A methionine on one of the target's helices is the meeting point of this binding site: all three helices of the starting binder reach in to touch it. The target is a bacterial NifB/NifX family molybdenum-iron cluster-binding protein, and the binder is an 82-residue minibinder. Every structure and binding change described here comes from computation, not from experiment.

The target sequence: MTAIPVKTDKEESAVAPLFGKAKWFALIDDEGAISFWHNELKSGREVVNHFQAVGITRVVFQDMGGNPFMLLSRAGIGCYYSGEGRVLLKDAVARLQKDELIEVTQQNMAEYVERSQRHSKGDHHEGHEHHDHGHHH

The starting binder: SYLAYIRGQNFTRSELRREIRGTREFIRKVIEAIRSYIRKLRAGGLSGSERKRVIRALKFLRRFLKELRENLRELIRQYRRA

Backbone model:
């Protein structure tokens, strides 16, 4: 099963920009059937534990923090890069099924993990507890 | 932050051993990635833009390694007191 962070609980939704901020996950089974999970958990560790419990083996993401990536990697969950900009859920699913997405591993994580922080200077502000920049107090 | 999460947890001794082992293993992989990027710089032949990209990757990996070592230190501290 595959988990994809999404902006809304609709099939017309887009991939959420930040894995760690997503309120919704699309869960896709091996036949391509889509369901939606409302993430009410308080930590990335709890989210990864839930993914293991329901049999998630792959995640598609646009951006994520280093610690979520570490936890997914340690759990044996494959991480796949969605691409930049607005990516529709349908397009992410189709490309994953065609093996067209880049797998993100320890060898290439420096290109994809915390990507927006390396490519943008204007969004980094400290002290907002709900963003990936909140990985420090 | 993940460090704040670790500090707020009531891990068992068994859970701490697992977390310590997993964090050490991941640190080893990050160090291997750092070494790979350093070898690319030392080998030469990079364009100016390629060199900048490698330097940015190294800055990220070193910052991430520092965070991981901080996490590991806290896990070991908790283990010694468990």
């Amino acid at each position: 099963m595959t988990a994809i962070p999404v902006k809304t609980d609709k099939e017309e939704s887009a991939v959420a920009p930040l894995f760690g901020k997503a309120k919704w996950f699309a869960l896709i089974d091996d036949e391509g059937a889509i369901s939606f999970w409302h993430n009410e958990l308080k930590s990335g560790r709890e989210v990864v534990n839930h993914f293991q419990a329901v049999g998630i083996t792959r995640v598609v993401f646009q951006d994520m923090g280093g610690n979520p990536f570490m936890l997914l990697s340690r759990a044996g969950i494959g991480c796949y890069y969605s691409g930049e900009g607005r990516v529709l859920l349908k397009d992410a699913v189709a490309r994953l099924q065609k093996d067209e997405l880049i797998e993100v591993t320890q060898q290439n994580m420096a290109e994809y993990v915390e990507r927006s922080q390396r490519h943008s200077k204007g969004d980094h502000h400290e002290g907002h507890e709900h963003h990936d920049h909140g990985h420090h107090h | 932050s993940y460090l704040a999460y670790i500090r707020g947890q009531n891990f068992t001794r068994s859970e701490l051993r697992r977390e310590i082992r997993g964090t050490r293993e991941f640190i080893r992989k990050v160090i291997e990635a750092i070494r790979s990027y350093i070898r690319k710089l030392r080998a030469g032949g990079l364009s100016g833009s390629e060199r900048k990209r490698v330097i940015r990757a190294l800055k990220f990996l070193r910052r991430f390694l520092k965070e991981l070592r901080e996490n590991l230190r806290e896990l070991i501290r908790q283990y010694r007191r468990a």

That methionine is Met70, and the binder's Tyr2, Phe26 and Leu68 rest against it. The target's Met109 and Ala110 offer more nonpolar surface, while its Arg45, Arg74, Glu111 and Glu114 supply charges. Each variant is built on the running best, initially the starting binder, and all mutations are in the binder.

The first variant combines V30F, Y37V and L61K, which in this model appear to leave the binder no better or worse at binding. On the second helix, Phe30 keeps valine's contact with the target's Met109 and adds Gln106, but Val37 gives up tyrosine's packing on Ala110 and hydrogen bond to Glu111. On the third, Lys61 trades leucine's packing on Met109 and Ala110 for hydrogen bonds to the target backbone at Gln106 and Gln107. Gains and losses may cancel, and the starting binder stays.

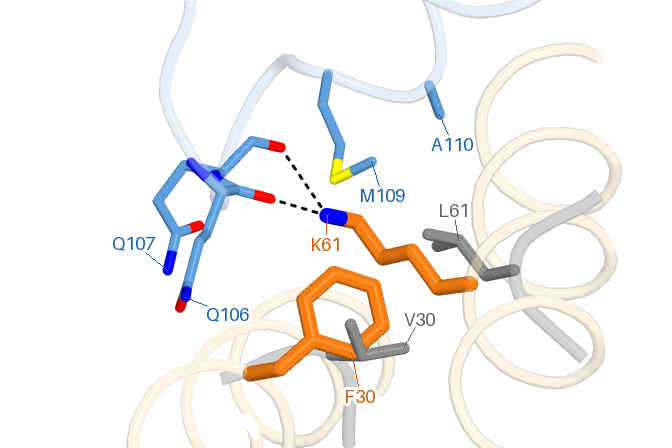
L61K and V30F beside the target's Gln106, Gln107, Met109 and Ala110, with old side chains in gray, new ones in orange and target residues in blue. Each close-up shows one of several predicted models, with close polar atoms joined by dashes; some don't hold up in repeat predictions, and the text doesn't count them.

With F26M in place, the binder is predicted to underperform the running best. Phe26, on the second helix, lies against the target's Phe69, Met70 and Gln106. Methionine keeps Met70 and Gln106 and reaches Met109, but loses Phe69. A flexible chain probably fills this spot less well than a broad aromatic ring, and new hydrogen bonds elsewhere do not make up the difference.

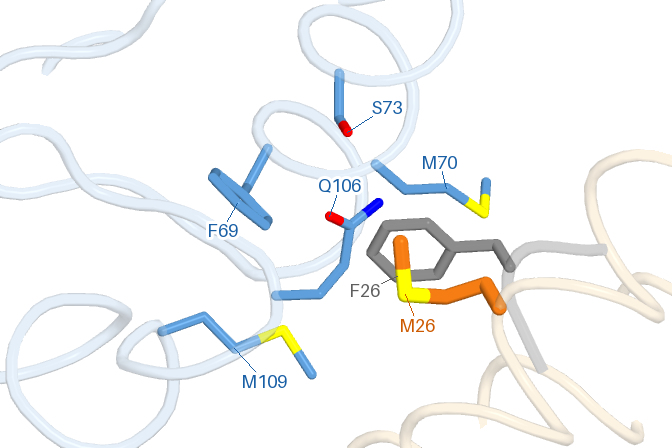
F26M with the target's Phe69, Met70, Ser73, Gln106 and Met109.

Between the running best and a variant with E19D, F60N and R63K, the better predicted binder is the running best, by far. Asp19 preserves glutamate's salt bridges to the target's Arg45 and Arg74, so the larger changes are on the third helix. Phe60 covers the target's Ala110, Val113, Glu114 and Arg118, whereas Asn60 only hydrogen-bonds to Gln117. Lys63 lacks arginine's salt bridge to Glu114. Either loss could be costly.

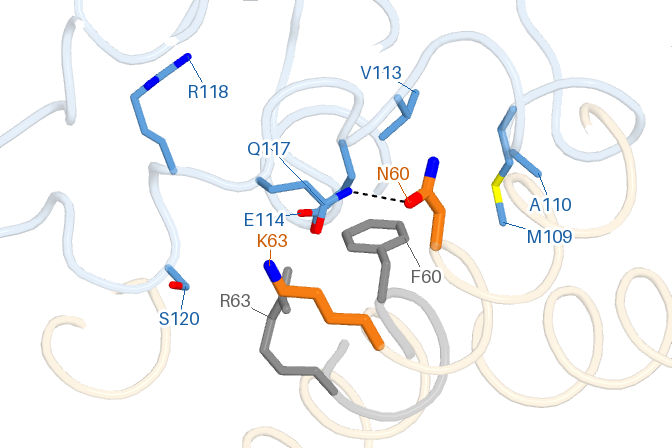
F60N and R63K near the target's Ala110, Val113, Glu114, Gln117 and Arg118.

With V30Y, Y37F and F60W, the modelled complex seems much more loosely bound. Tyr30 touches the target's Met109 as valine does. Trp60 keeps phenylalanine's partners, adds Met109 and hydrogen-bonds to Glu114. Phe37, however, lacks the hydroxyl that bonds to the target's Glu111 and also leaves Ala110. Since Val37 loses the same contacts in a variant that holds level, that loss alone is an unconvincing explanation. The larger rings at 30 and 60 may crowd the interface.

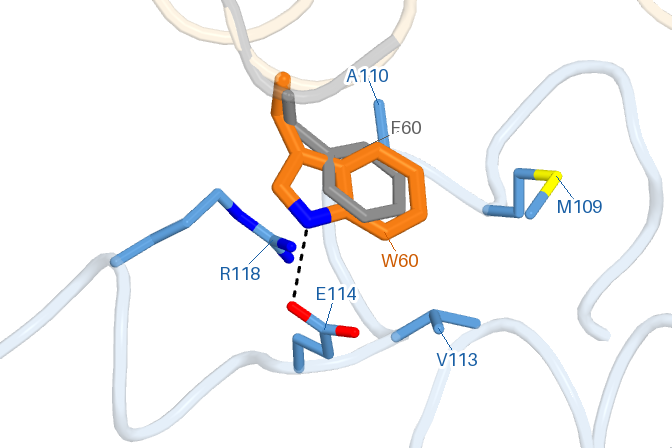
F60W against the target's Met109, Ala110, Val113, Glu114 and Arg118.

Carrying Y2M, F60Q and E67Y, the binder is severely impaired in predicted binding. Met2, on the first helix, retains tyrosine's packing on the target's Asn67, Met70 and Leu71. The binder's Glu67 only grazes the target, and Tyr67 finds no lasting partner. Gln60 replaces a broad patch of ring packing with a hydrogen bond to the backbone of the target's Val113, which makes it the likeliest culprit, though it is not tested alone.

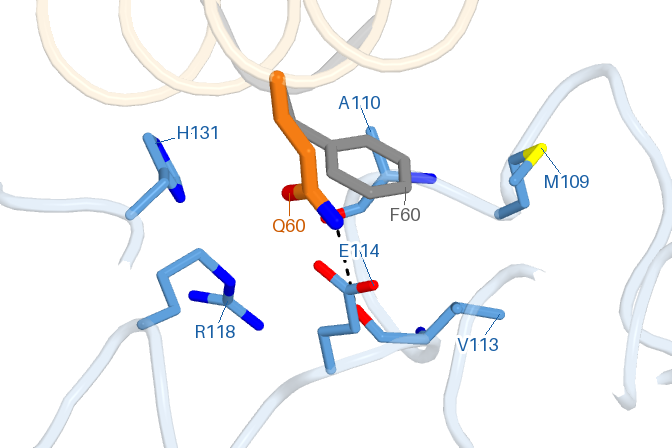
F60Q with the target's Met109, Ala110, Val113, Glu114 and Arg118.

With N71Q installed, the binder is expected to prove superior. Position 71 on the third helix hydrogen-bonds to the target's Asn67 both before and after, so the contacts do not explain the gain. Glutamine offers the same amide on a longer chain, which may let the bond form with less strain. N71Q is carried forward into the new running best.

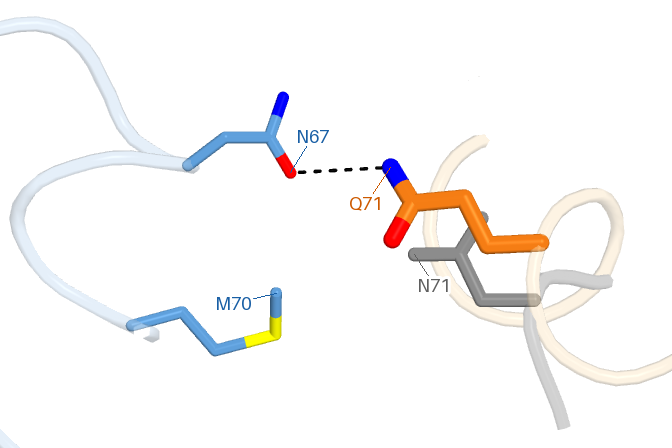
N71Q beside the target's Asn67 and Met70.

In this model, F26W appears to leave binding about where it is. In the running best, Phe26 touches the target's Phe69, Met70, Ser73, Gln106 and Met109. Tryptophan covers much the same ground, exchanging Gln106 for Arg74. The site seems to have room for a larger aromatic ring without rewarding it on its own, so the running best stands.

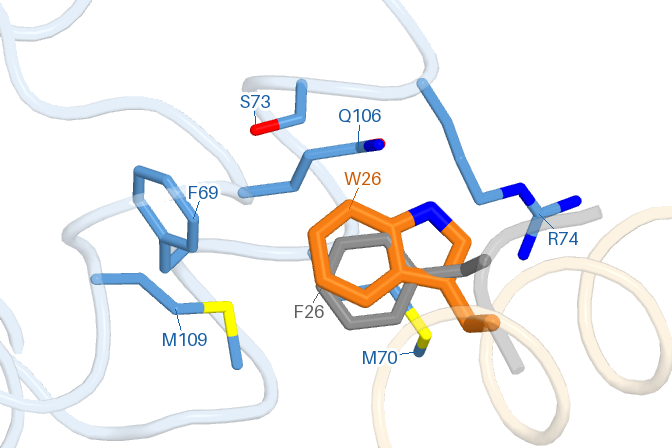
F26W among the target's Phe69, Met70, Ser73, Arg74, Gln106 and Met109.

With Y2E, A33N and Y79L in place, the binder roughly matches the running best in predicted binding. Tyr2 in the running best hydrogen-bonds to the target's Arg45. Glu2 turns this into a salt bridge and keeps Asn67 and Leu71, but lets go of Met70. Asn33 bonds to the backbone of the target's Gln106, which alanine only brushes, and position 79 makes no regular contact either way. The new polar contacts may merely offset lost packing, and none of these mutations is kept.

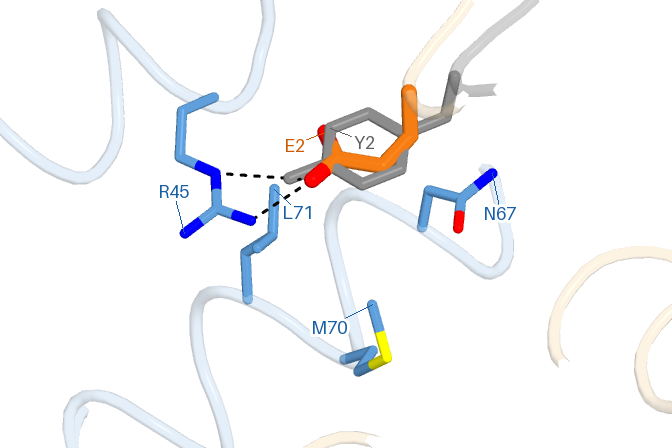
Y2E with the target's Arg45, Asn67, Met70 and Leu71.

Of the running best and the K29I variant, neither is predicted to be the better binder. Lysine and isoleucine at this second-helix position both lean on the target's Gln106. The contact seems to use lysine's carbon chain more than its charge, so a nonpolar substitute serves equally well. The running best is unchanged.

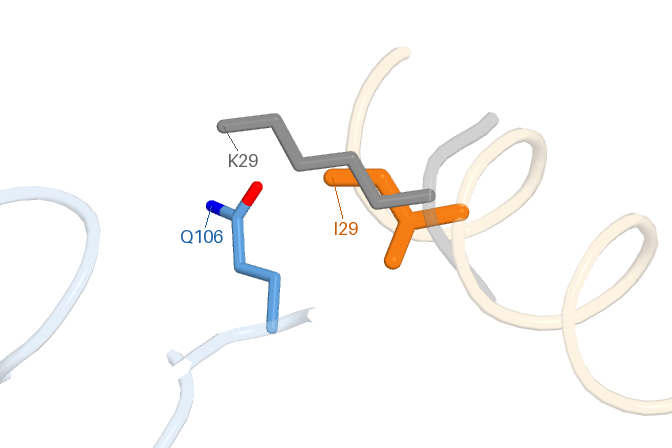
K29I next to the target's Gln106.

With G22W, R63N and E67S, the computed complex seems far more loosely bound. Trp22 packs on the target's Arg74, which glycine hardly reaches, and Ser67 stays clear of the target, as glutamate does. Asn63, short and uncharged, loses the salt bridge to the target's Glu114. The binder's Tyr5, Leu61 and Leu68 also shed contacts, so the bulky tryptophan may be shifting the whole binder.

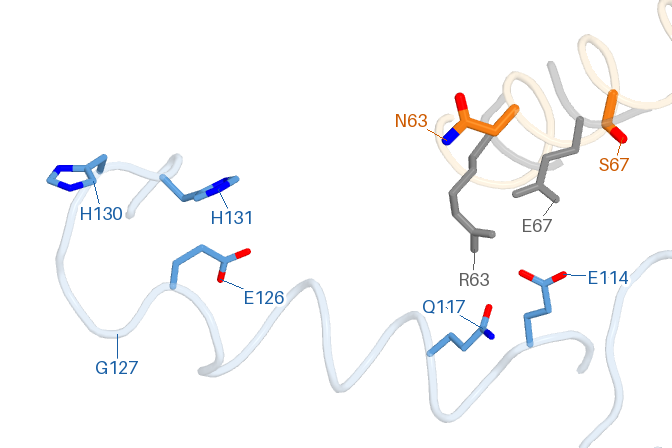
R63N and E67S with the target's Glu114, Gln117 and residues of its histidine-rich tail.

Carrying Y2F, L61R and E67D, the binder is heavily impaired in predicted binding. The model cannot place it on the target with confidence, so there are no new contacts to read. Phe2 lacks the hydroxyl for bonding to the target's Arg45, and Arg61 puts a large charged group where leucine meets Met109 and Ala110. Yet Lys61 appears in a variant that holds level, so charge alone is a poor explanation. Asp67 shortens a side chain with no regular partner. The cause remains open.

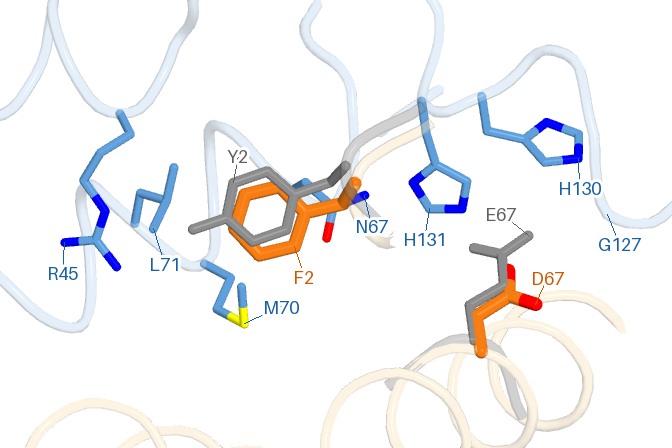
Y2F and E67D laid onto the earlier design's pose, with the target's Arg45, Asn67, Met70 and Leu71.

With R62Q installed, the binder is expected to be equivalent to the running best, which stays. Although its third-helix neighbors Leu61 and Arg63 engage the target, position 62 does so with neither side chain. Its charge appears dispensable.

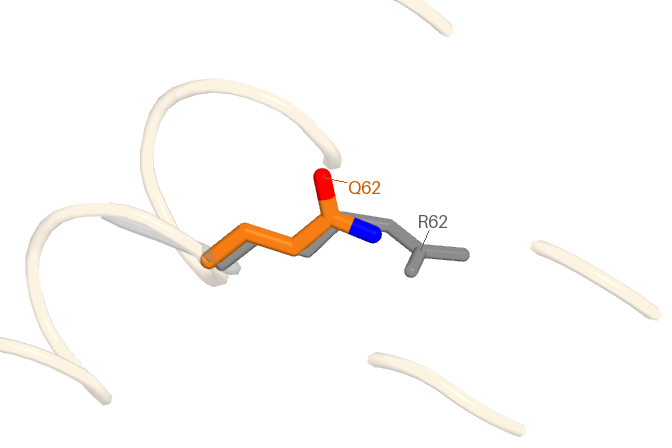
R62Q, with no target residue close enough to draw.

In this model, E15Q appears to make the binder neither better nor worse at binding. Neither glutamate nor glutamine at this second-helix position holds a contact with the target, which probably explains why removing the charge matters so little. The mutation is set aside.

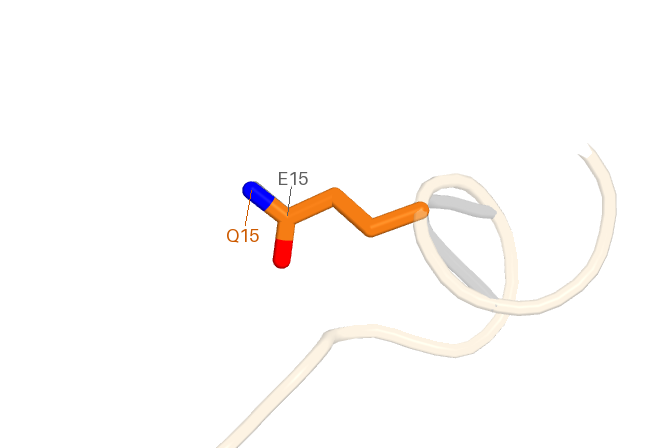
E15Q, with the old binder laid onto the new pose and no target residue near enough to draw.

With K29P, F60L and E67M in place, the binder is predicted to fall short of the running best. Pro29 still touches the target's Gln106, although proline tends to disrupt a helix. Met67 gains packing on the target's Asn67 and His136. Leu60 touches only Arg118, abandoning phenylalanine's hold on Met109, Ala110, Val113 and Glu114. Being nonpolar may not be enough at position 60, though the proline could share the blame.

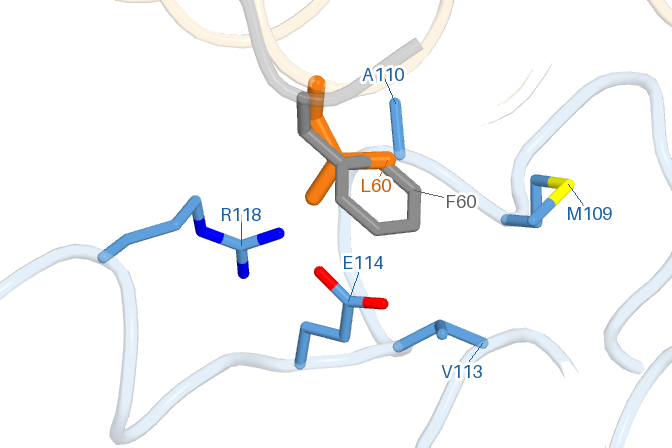
F60L near the target's Met109, Ala110, Val113, Glu114 and Arg118.

Between the running best and a variant with F60Y, E67A and L68I, the prediction favors neither. Tyr60 stays on the target's Met109 and Ala110, trades Val113 for Arg118 and hydrogen-bonds to Glu114, while the binder's Arg63 loses its salt bridge to that glutamate. Ile68 packs on Met70 as leucine does, and Ala67, like glutamate, has no lasting contact. A ring of similar size seems to preserve the fit, and the running best remains.

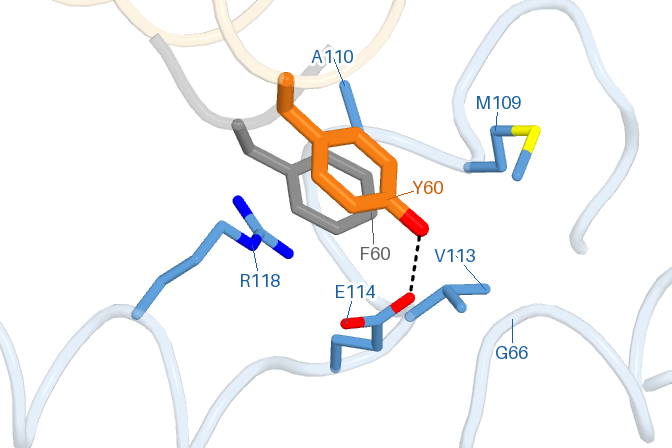
F60Y with the target's Gly66, Met109, Ala110, Val113, Glu114 and Arg118.

With F26W, K29I and S36K, the modelled complex seems more tightly bound. Trp26 retains all of phenylalanine's partners and adds the target's Arg74, while Ile29 takes over lysine's contact with Gln106. Ser36 has no regular partner, but the longer Lys36 reaches the backbone of the target's Gln107 and forms a hydrogen bond. F26W and K29I are each neutral alone, which points to S36K or to the combination; no variant separates the two possibilities. All three mutations are carried forward.

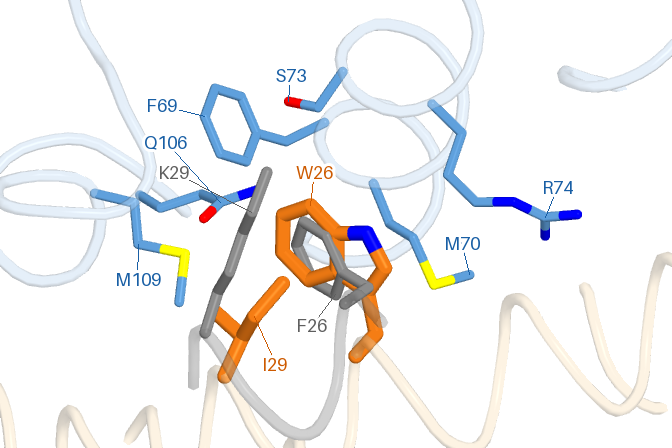
F26W and K29I with the target's Phe69, Met70, Ser73, Arg74, Gln106 and Met109.

This variant is the overall best. With F26W, K29I, S36K and N71Q, it has a confidently modelled interface and is predicted to bind far better than the starting design.

The final binder: SYLAYIRGQNFTRSELRREIRGTREWIRIVIEAIRKYIRKLRAGGLSGSERKRVIRALKFLRRFLKELREQLRELIRQYRRA

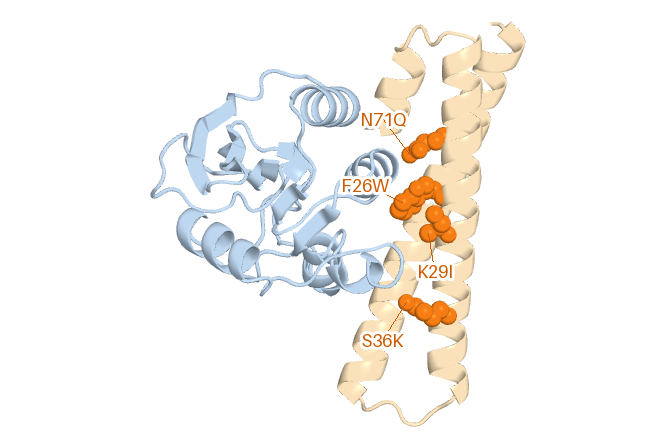
The whole final complex, with the target in pale blue, the binder in pale orange and side chains that differ from the start as orange spheres.

For this target, the predictions favor a binder with aromatic rings at two positions. Position 26 suits phenylalanine or tryptophan, spread over the target's Phe69, Met70 and Met109. Position 60 suits phenylalanine, or perhaps tyrosine, against Ala110, Val113 and Glu114. Around them, the best design packs Ile29 on the target's Gln106, Leu61 on Ala110, Phe64 on Gly66 and Asn67, and Leu68 on Met70, while Tyr2 and Tyr5 meet Arg45.

Among the polar contacts, the predictions favor glutamine at 71 for the target's Asn67 and, less certainly, lysine at 36 for the Gln107 backbone. The best design also keeps Glu19 between the target's Arg45 and Arg74, Tyr37 bonded to Glu111, and Arg63 paired with Glu114. Binder positions 15 and 62 can give up their charges at little predicted cost.

The clearest thing to avoid is methionine in place of the ring at 26. Variants with asparagine, glutamine, leucine or tryptophan at 60, or a shorter side chain at 63, are also predicted to bind worse, although each of those mutations is seen only in company with others.